Nanobody variants against a DUF6894 domain-containing protein from Brevundimonas

Target, the Brevundimonas DUF6894 domain-containing protein: MATYDFILSGVDAEMSLEGAASTDAEAWREAILFLSEMLREKPVREGGAFSLQIIVRNEGREICRVGASAH

Starting nanobody, numbered sequentially rather than by an antibody scheme: EVQLVESGGGLVQPGRSLTLSCAASGFTVSENAMTWYRQAPGKQRELVAFINDDFTAKADSVKGRFTISRDNAKNSIYLQMNSLRPEDTALYYCAAYIDDPDSPDGPYVYWGQGTQVTVSS

Backbone model:
């Protein structure tokens, strides 16, 4: 198990979460689930343009970024 | 019908502990991502803890103090809250992300009504 930080950002606020995962691939997959939950809430309520991003880090090193936007 | 019922909130002194429960019906908690959120008056809703399968995550603000867990036999998730602080005062909700492939409307996020936690001396 390794510790990962998940930096969530969007229009209104940034949040940081910490989670444990066995692999970088598992952490990436969980970030996709975070993104999916946020997309279901954000785009439906606000409509129009948006930008959401999750950065996954392990001990300060960026493993990946996942995000979605509409223009 | 999907239902989420939170319980376990209350008024406690700083430094004390509480365990919140979220009892689910209409779906299986072990098969779905589940989240604890909280919202204090006048503030944005904050994600507190997340569980999906064996993966858990928690907000940095509760690191070392809160733990999310699941009991599949009771179809429930829990939030163990230790070393409570006045800033933890909020209405706490559980939520479920449910993707039913047979649903024409696609996945949904279902919410409980919430349970109040107040930390004050």
């Amino acid at each position: 198990m390794a510790t990962y930080d998940f930096i969530l950002s969007g229009v209104d606020a940034e949040m940081s979460l910490e989670g444990a995962a066995s692999t970088d691939a598992e952490a990436w997959r969980e970030a996709i689930l975070f993104l999916s939950e946020m997309l279901r809430e954000k785009p439906v309520r606000e409509g129009g343009a948006f930008s959401l991003q999750i950065i996954v880090r392990n001990e300060g090193r960026e493993i990946c970024r996942v995000g979605a936007s509409a223009h | 019908e999907v239902q989420l019922v939170e319980s376990g909130g209350g008024l406690v002194q700083p430094g004390r502990s509480l365990t919140l429960s979220c009892a689910a019906s209409g779906f299986t908690v072990s098969e779905n991502a589940m989240t604890w959120y909280r919202q204090a008056p006048g503030k944005q809703r904050e994600l507190v803890a997340f569980i999906n399968d064996d993966f858990t995550a928690k907000a940095d603000s509760v690191k070392g103090r809160f733990t999310i867990s699941r009991d599949n036999a009771k179809n429930s998730i829990y939030l163990q809250m230790n070393s409570l602080r006045p800033e933890d005062t909020a209405l706490y909700y559980c939520a479920a992300y449910i993707d039913d492939p047979d649903s024409p409307d696609g996945p949904y996020v279902y919410w409980g009504q919430g349970t109040q936690v107040t930390v004050s001396s």

Every structure and outcome described here is a computational prediction, not a measurement.

1. The first design combines p.Ala59Trp in CDR2 with p.Val109His in CDR3. The starting nanobody has no reliable pose, so neither original residue has assignable contacts. The variant underperforms the start in silico and is dropped. Its own pose is also uncertain, leaving the result unexplained.

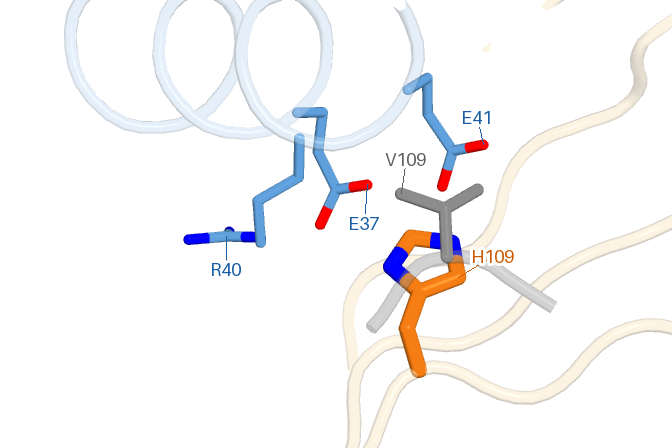
Replacement p.Val109His, with the old side chain in gray, the new one in orange and target Glu37, Arg40 and Glu41 in blue. Here and below, any dashes link polar atoms that lie close in one sampled model; some don't hold up in repeat predictions, and the text doesn't count them.

2. The start, with its undefined contacts, next receives p.Asn52Arg and p.Lys58Leu in CDR2. This design far outperforms it in silico, and both replacements carry forward. Arg52 forms a salt bridge with target Glu30 and rests against target Leu33, while Leu58 makes a backbone-to-backbone hydrogen bond with target Glu18. Together they may anchor CDR2 to both a helix and a strand.

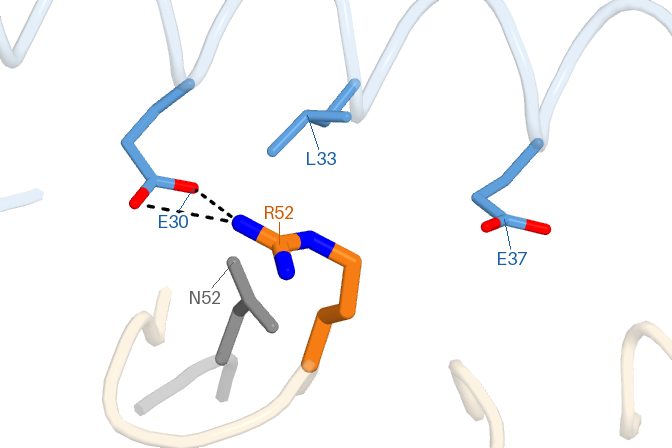
Replacement p.Asn52Arg with target Glu30, Leu33 and Glu37.

3. In CDR2, p.Phe50Ile alters a ring lying against target Phe34 and Glu37, and p.Arg52Glu alters the partner of target Glu30 and Leu33. In silico, the pair greatly underperforms the best design so far. No dependable pose remains. Repulsion from the acidic helix and lost aromatic packing are both plausible causes.

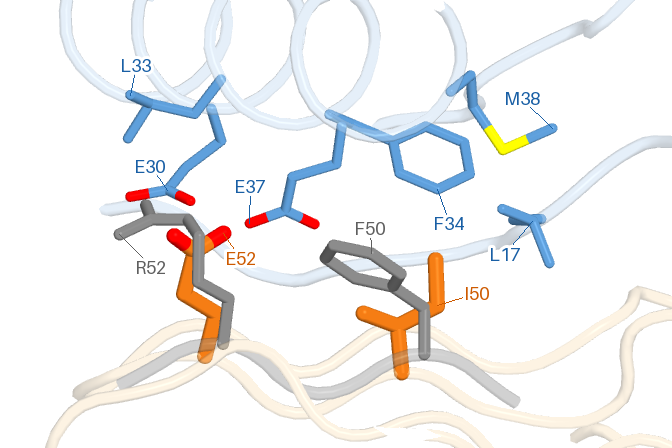
Replacements p.Phe50Ile and p.Arg52Glu with target Glu30, Leu33, Phe34 and Glu37.

4. Replacements p.Leu58Asp and p.Ala59Ser fall where CDR2 bonds to the backbone of target Glu18 and grazes target Ser16 and Leu17. The result underperforms design 2 in silico. These contacts persist and do not explain the decline, although an aspartate near target Glu18 could be unfavorable.

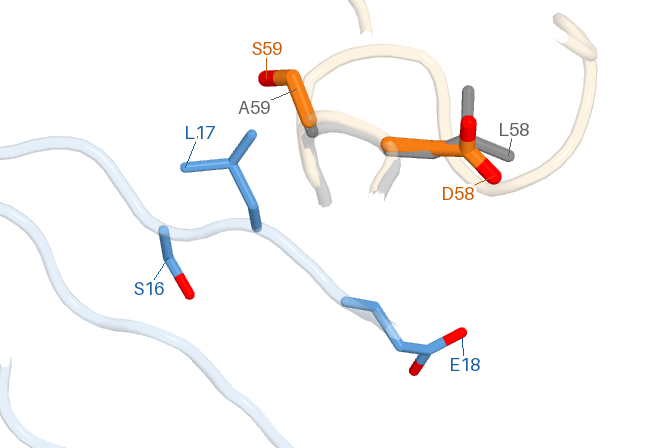
Replacements p.Leu58Asp and p.Ala59Ser with target Ser16, Leu17 and Glu18.

5. This design pairs p.Phe55Lys in CDR2 with p.Asp99Tyr in CDR3. Phe55 sits against target Phe6 and Glu30, and Asp99 forms a salt bridge with target Arg40. The variant underperforms design 2 in silico by a wide margin and cannot be placed reliably. Losing the ring, the charge pair or both may be responsible.

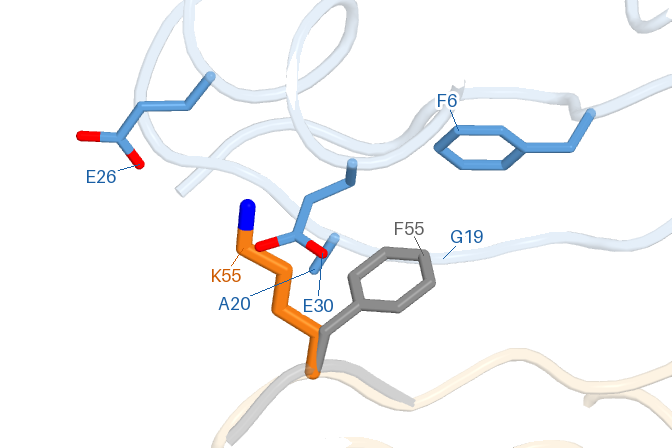
Replacement p.Phe55Lys, laid onto the earlier design's pose, with target Phe6, Gly19 and Glu30.

6. The single replacement p.Ile98Val shortens a CDR3 residue that only brushes target Arg40. It outperforms design 2 in silico, giving a new best design so far. Val98 makes the same marginal contact, so the interface offers no explanation; the smaller branched side chain may suit the loop's own shape.

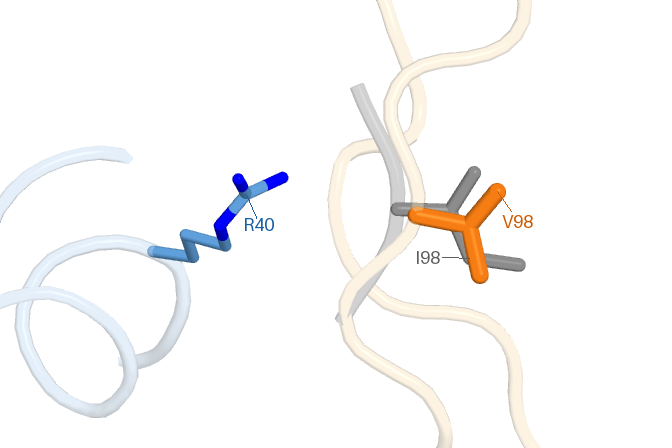
Replacement p.Ile98Val with target Arg40.

7. Here p.Phe50Leu accompanies p.Val98Gln. Phe50 contacts target Phe34, Glu37 and Met38, while Val98 skims target Arg40. The design is on a par with design 6 in silico and is not retained. Leu50 keeps only target Phe34, Gln98 stays peripheral, and binder Tyr97 gains a backbone hydrogen bond to target Arg40, possibly offsetting the reduced packing.

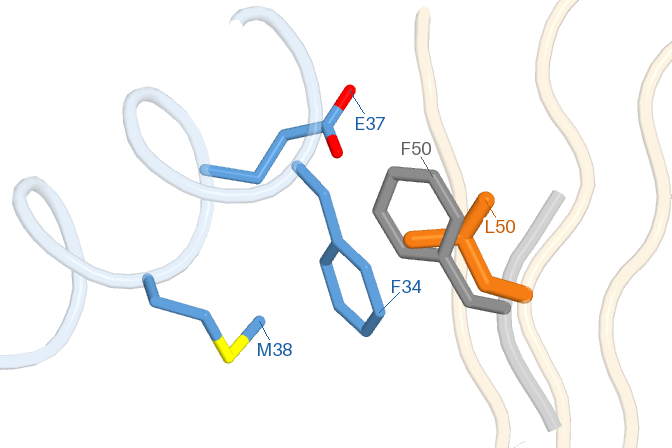
Replacement p.Phe50Leu with target Phe34, Glu37 and Met38.

8. Replacement p.Leu58Lys, at the backbone link to target Glu18, comes with p.Tyr97Phe in CDR3. Tyr97 lies against target Glu37, Met38, Arg40 and Glu41, hydrogen bonding to the last. In silico, the combination strongly underperforms design 6. Lys58 preserves the backbone link, but Phe97 reaches only target Glu37. Binder Tyr37, Leu47 and Phe50 lose packing against target Glu41, Met38 and Glu37, respectively, suggesting a looser fit along the helix.

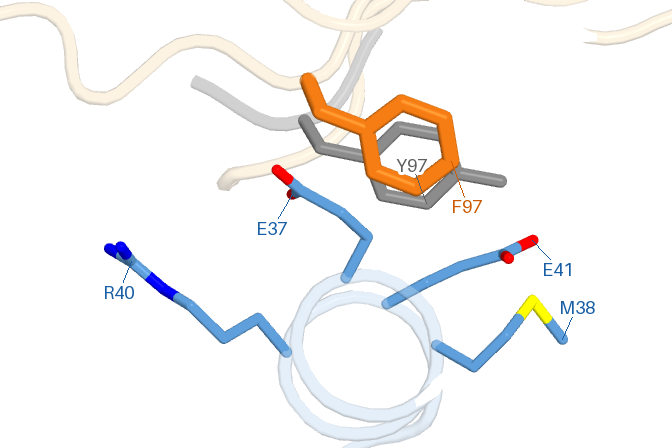
Replacement p.Tyr97Phe with target Glu37, Met38, Arg40 and Glu41.

9. With p.Phe55Asn and p.Val98Gln, amides replace the ring against target Phe6 and Glu30 and the valine beside target Arg40. This design falls far short, underperforming design 6 in silico, and has no trustworthy pose. Because Gln98 is tolerated in design 7, the missing ring is the likelier cause, though it is not tested alone here.

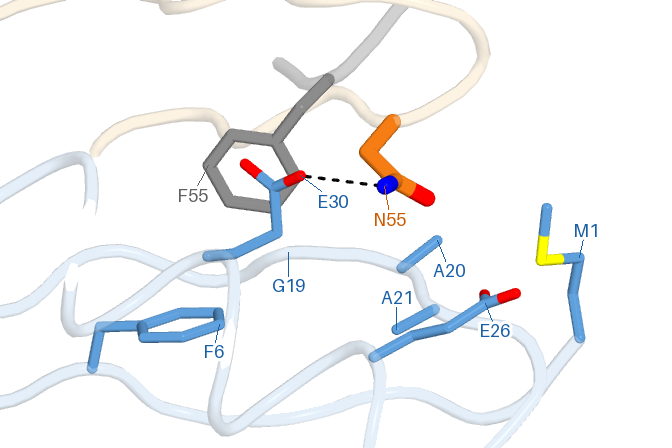
Replacement p.Phe55Asn with target Phe6, Gly19, Ala20 and Glu30.

10. Two CDR3 tyrosines change through p.Tyr97Phe and p.Tyr108Arg. Both touch target Arg40, and Tyr97 also meets target Glu37, Met38 and Glu41. The variant greatly underperforms the best design so far in silico. Phe97 retains only target Arg40, and Arg108 finds no stable partner. The salt bridges from binder Arg45 to target Glu41 and binder Asp99 to target Arg40 disappear. The absent hydroxyl and added positive charge may both disturb this network.

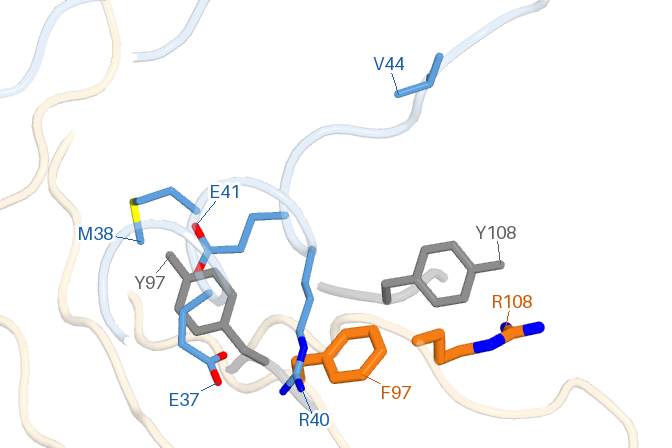
Replacements p.Tyr97Phe and p.Tyr108Arg with target Glu37, Arg40 and Glu41.

11. In CDR2, p.Thr56Ser removes a methyl group from a residue in faint contact with target Glu18, Gly19 and Ala20. The result roughly matches design 6 in silico, and Thr56 stays. Ser56 makes the same light contacts, suggesting that the methyl contributes little.

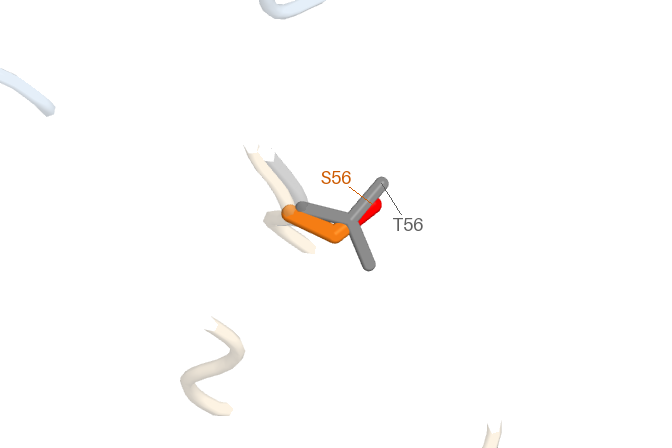
Replacement p.Thr56Ser, with no target residue near enough to draw.

12. Alone, p.Tyr97Trp enlarges the ring that spans target Glu37, Met38, Arg40 and Glu41. It underperforms design 6 in silico by a large margin. Trp97 contacts only target Glu37, hydrogen bonding to its backbone. In the binder framework, Tyr37 loses its hydrogen bond and packing with target Glu41, and Leu47 leaves target Phe34. The indole apparently cannot reproduce tyrosine's fit and hydroxyl placement.

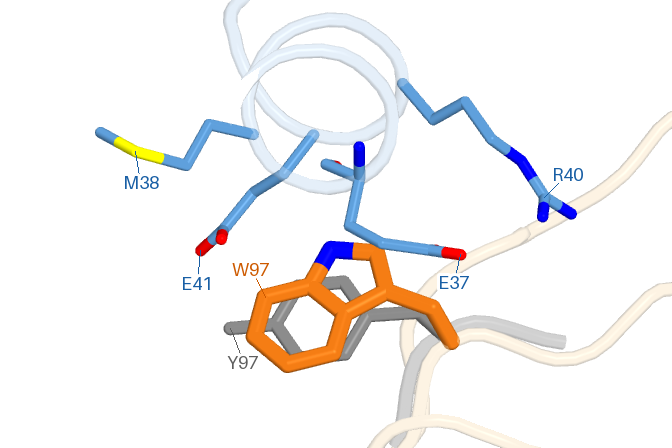
Replacement p.Tyr97Trp with target Glu37, Met38, Arg40 and Glu41.

13. Replacements p.Ala57Tyr and p.Leu58Phe put rings where CDR2 touches target Leu17 and the backbone of target Glu18. In silico, this design heavily underperforms design 6. Tyr57 reaches target Phe6, Leu17, Gly19 and Phe34 and hydrogen bonds to target Glu30, while Phe58 keeps the backbone bond. However, binder Phe50 loses target Met38 and binder Phe55 loses target Phe6, so the added bulk may displace its neighbors.

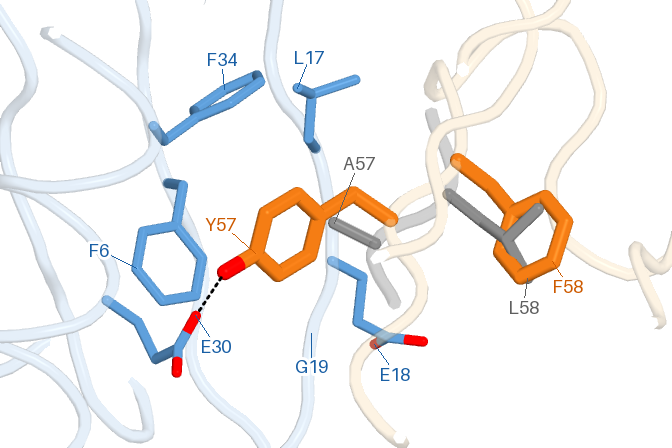
Replacements p.Ala57Tyr and p.Leu58Phe with target Phe6, Leu17, Glu18, Glu30 and Phe34.

14. In CDR3, p.Tyr97Lys replaces the ring hydrogen bonded to target Glu41, and p.Asp99Thr replaces the acid paired with target Arg40. Together they greatly underperform design 6 in silico. Lys97 touches both target residues but brings positive charge close to the arginine, and Thr99 has no lasting contact. Binder Arg45 also loses its salt bridge with target Glu41. Poorer charge matching is a likely reason.

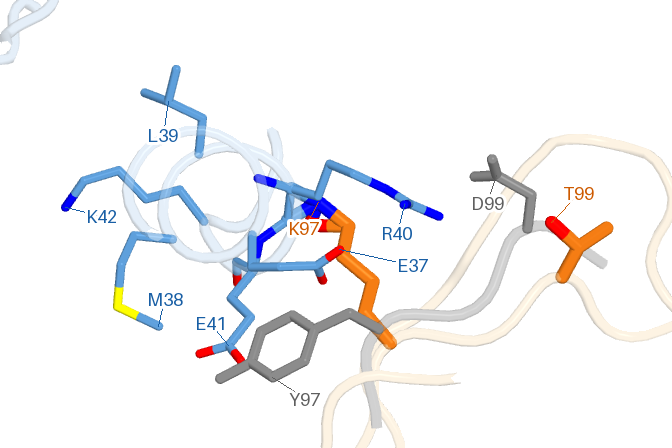
Replacements p.Tyr97Lys and p.Asp99Thr with target Glu37, Arg40 and Glu41.

15. This design joins p.Ala57Leu in CDR2 with p.Tyr108Phe in CDR3, where the old residues contact target Leu17 and Arg40, respectively. It outperforms design 6 in silico, and both replacements are kept. Leu57 nestles against target Phe6, Leu17 and Phe34. Phe108 meets target Arg40 and Pro43 and makes a backbone hydrogen bond to the arginine. Fuller nonpolar packing at either site could explain the gain.

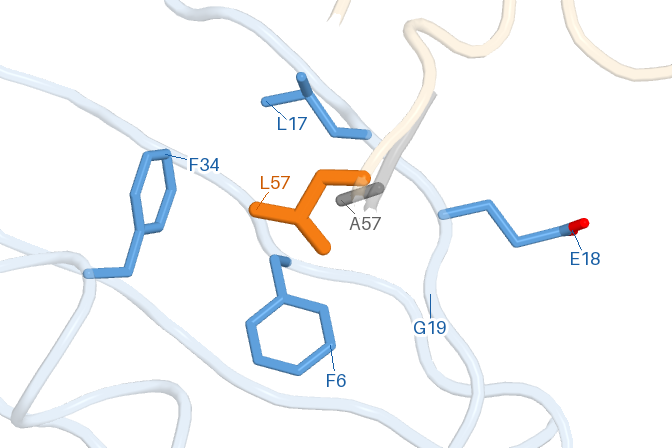
Replacement p.Ala57Leu with target Phe6, Leu17 and Phe34.

16. Two CDR2 residues grow through p.Phe50Trp and p.Ala59Leu. Phe50 rests on target Phe34 and Glu37, and Ala59 scarcely reaches target Ser16 and Leu17. In silico, the variant is about level with design 15 and is not adopted. Trp50 adds target Met38, and Leu59 lies against target Met15 and Leu17. These and other gains may be canceled as binder Leu47 leaves target Leu17 and binder Arg52 loses a salt bridge with target Glu37.

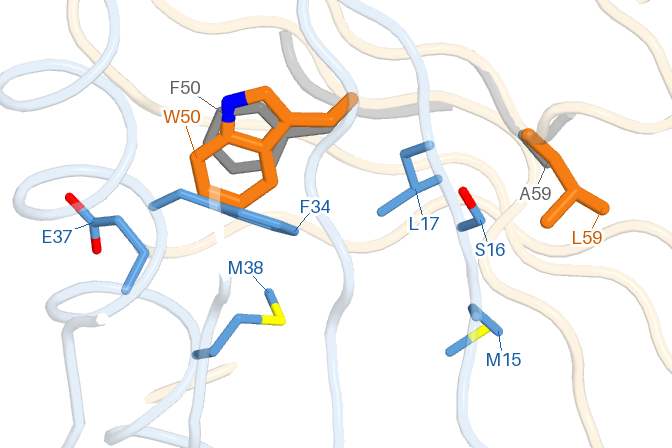
Replacements p.Phe50Trp and p.Ala59Leu with target Met15, Leu17, Phe34 and Met38.

17. Replacement p.Phe55Ser removes the CDR2 ring lying against target Phe6 and Glu30. The design underperforms the best design so far in silico. Ser55 merely grazes target Glu30, and a new hydrogen bond from binder Gln44 to the backbone of target Ala13 apparently does not compensate for the lost packing.

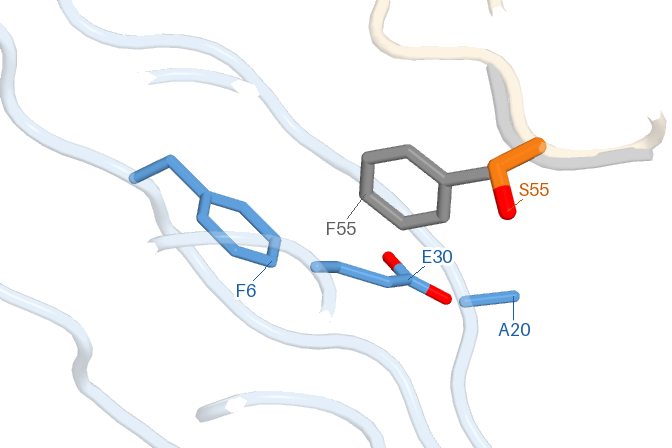
Replacement p.Phe55Ser with target Phe6, Ala20 and Glu30.

Design 15 ranks highest overall and far outperforms the start in silico. It carries p.Asn52Arg, p.Ala57Leu, p.Lys58Leu, p.Ile98Val and p.Tyr108Phe.

Final sequence: EVQLVESGGGLVQPGRSLTLSCAASGFTVSENAMTWYRQAPGKQRELVAFIRDDFTLLADSVKGRFTISRDNAKNSIYLQMNSLRPEDTALYYCAAYVDDPDSPDGPFVYWGQGTQVTVSS

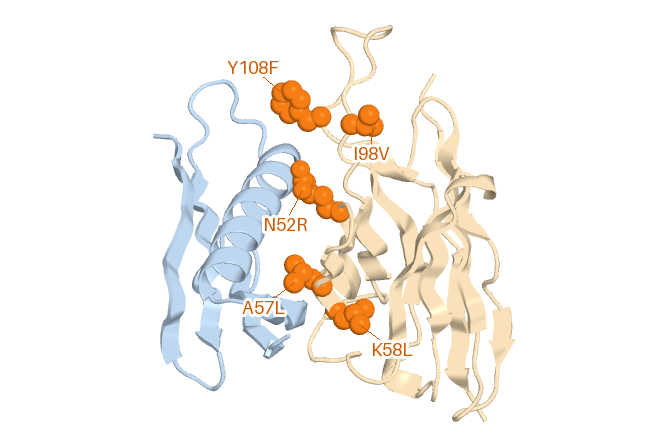
The final complex, with the target in pale blue, the binder in pale orange and side chains that differ from the start as orange spheres.

The predictions favor a binder that covers target Phe6, Leu17 and Phe34 with nonpolar side chains, here Leu47, Phe50, Phe55 and Leu57, and sets Arg52 against the acidic helix. Binder Leu58 and Asp60 pair through their backbones with the target strand at Glu18 and Ser16. Target Glu41 takes hydrogen bonds from binder Tyr37 and Tyr97 and a salt bridge from binder Arg45, while target Arg40 is met by the binder's acidic Asp99 and aromatic Phe108. Valine is preferred to isoleucine at binder position 98, and positions 50, 56 and 59 tolerate some variation.

The predictions disfavor serine at binder position 55 and tryptophan at 97. Paired replacements also caution, less directly, against other polar residues at 55, phenylalanine or lysine at 97, an acid at 52, charge at 58 or 108, rings at both 57 and 58, and loss of Asp99. Added contacts bring no predicted benefit in the designs where they displace existing ones.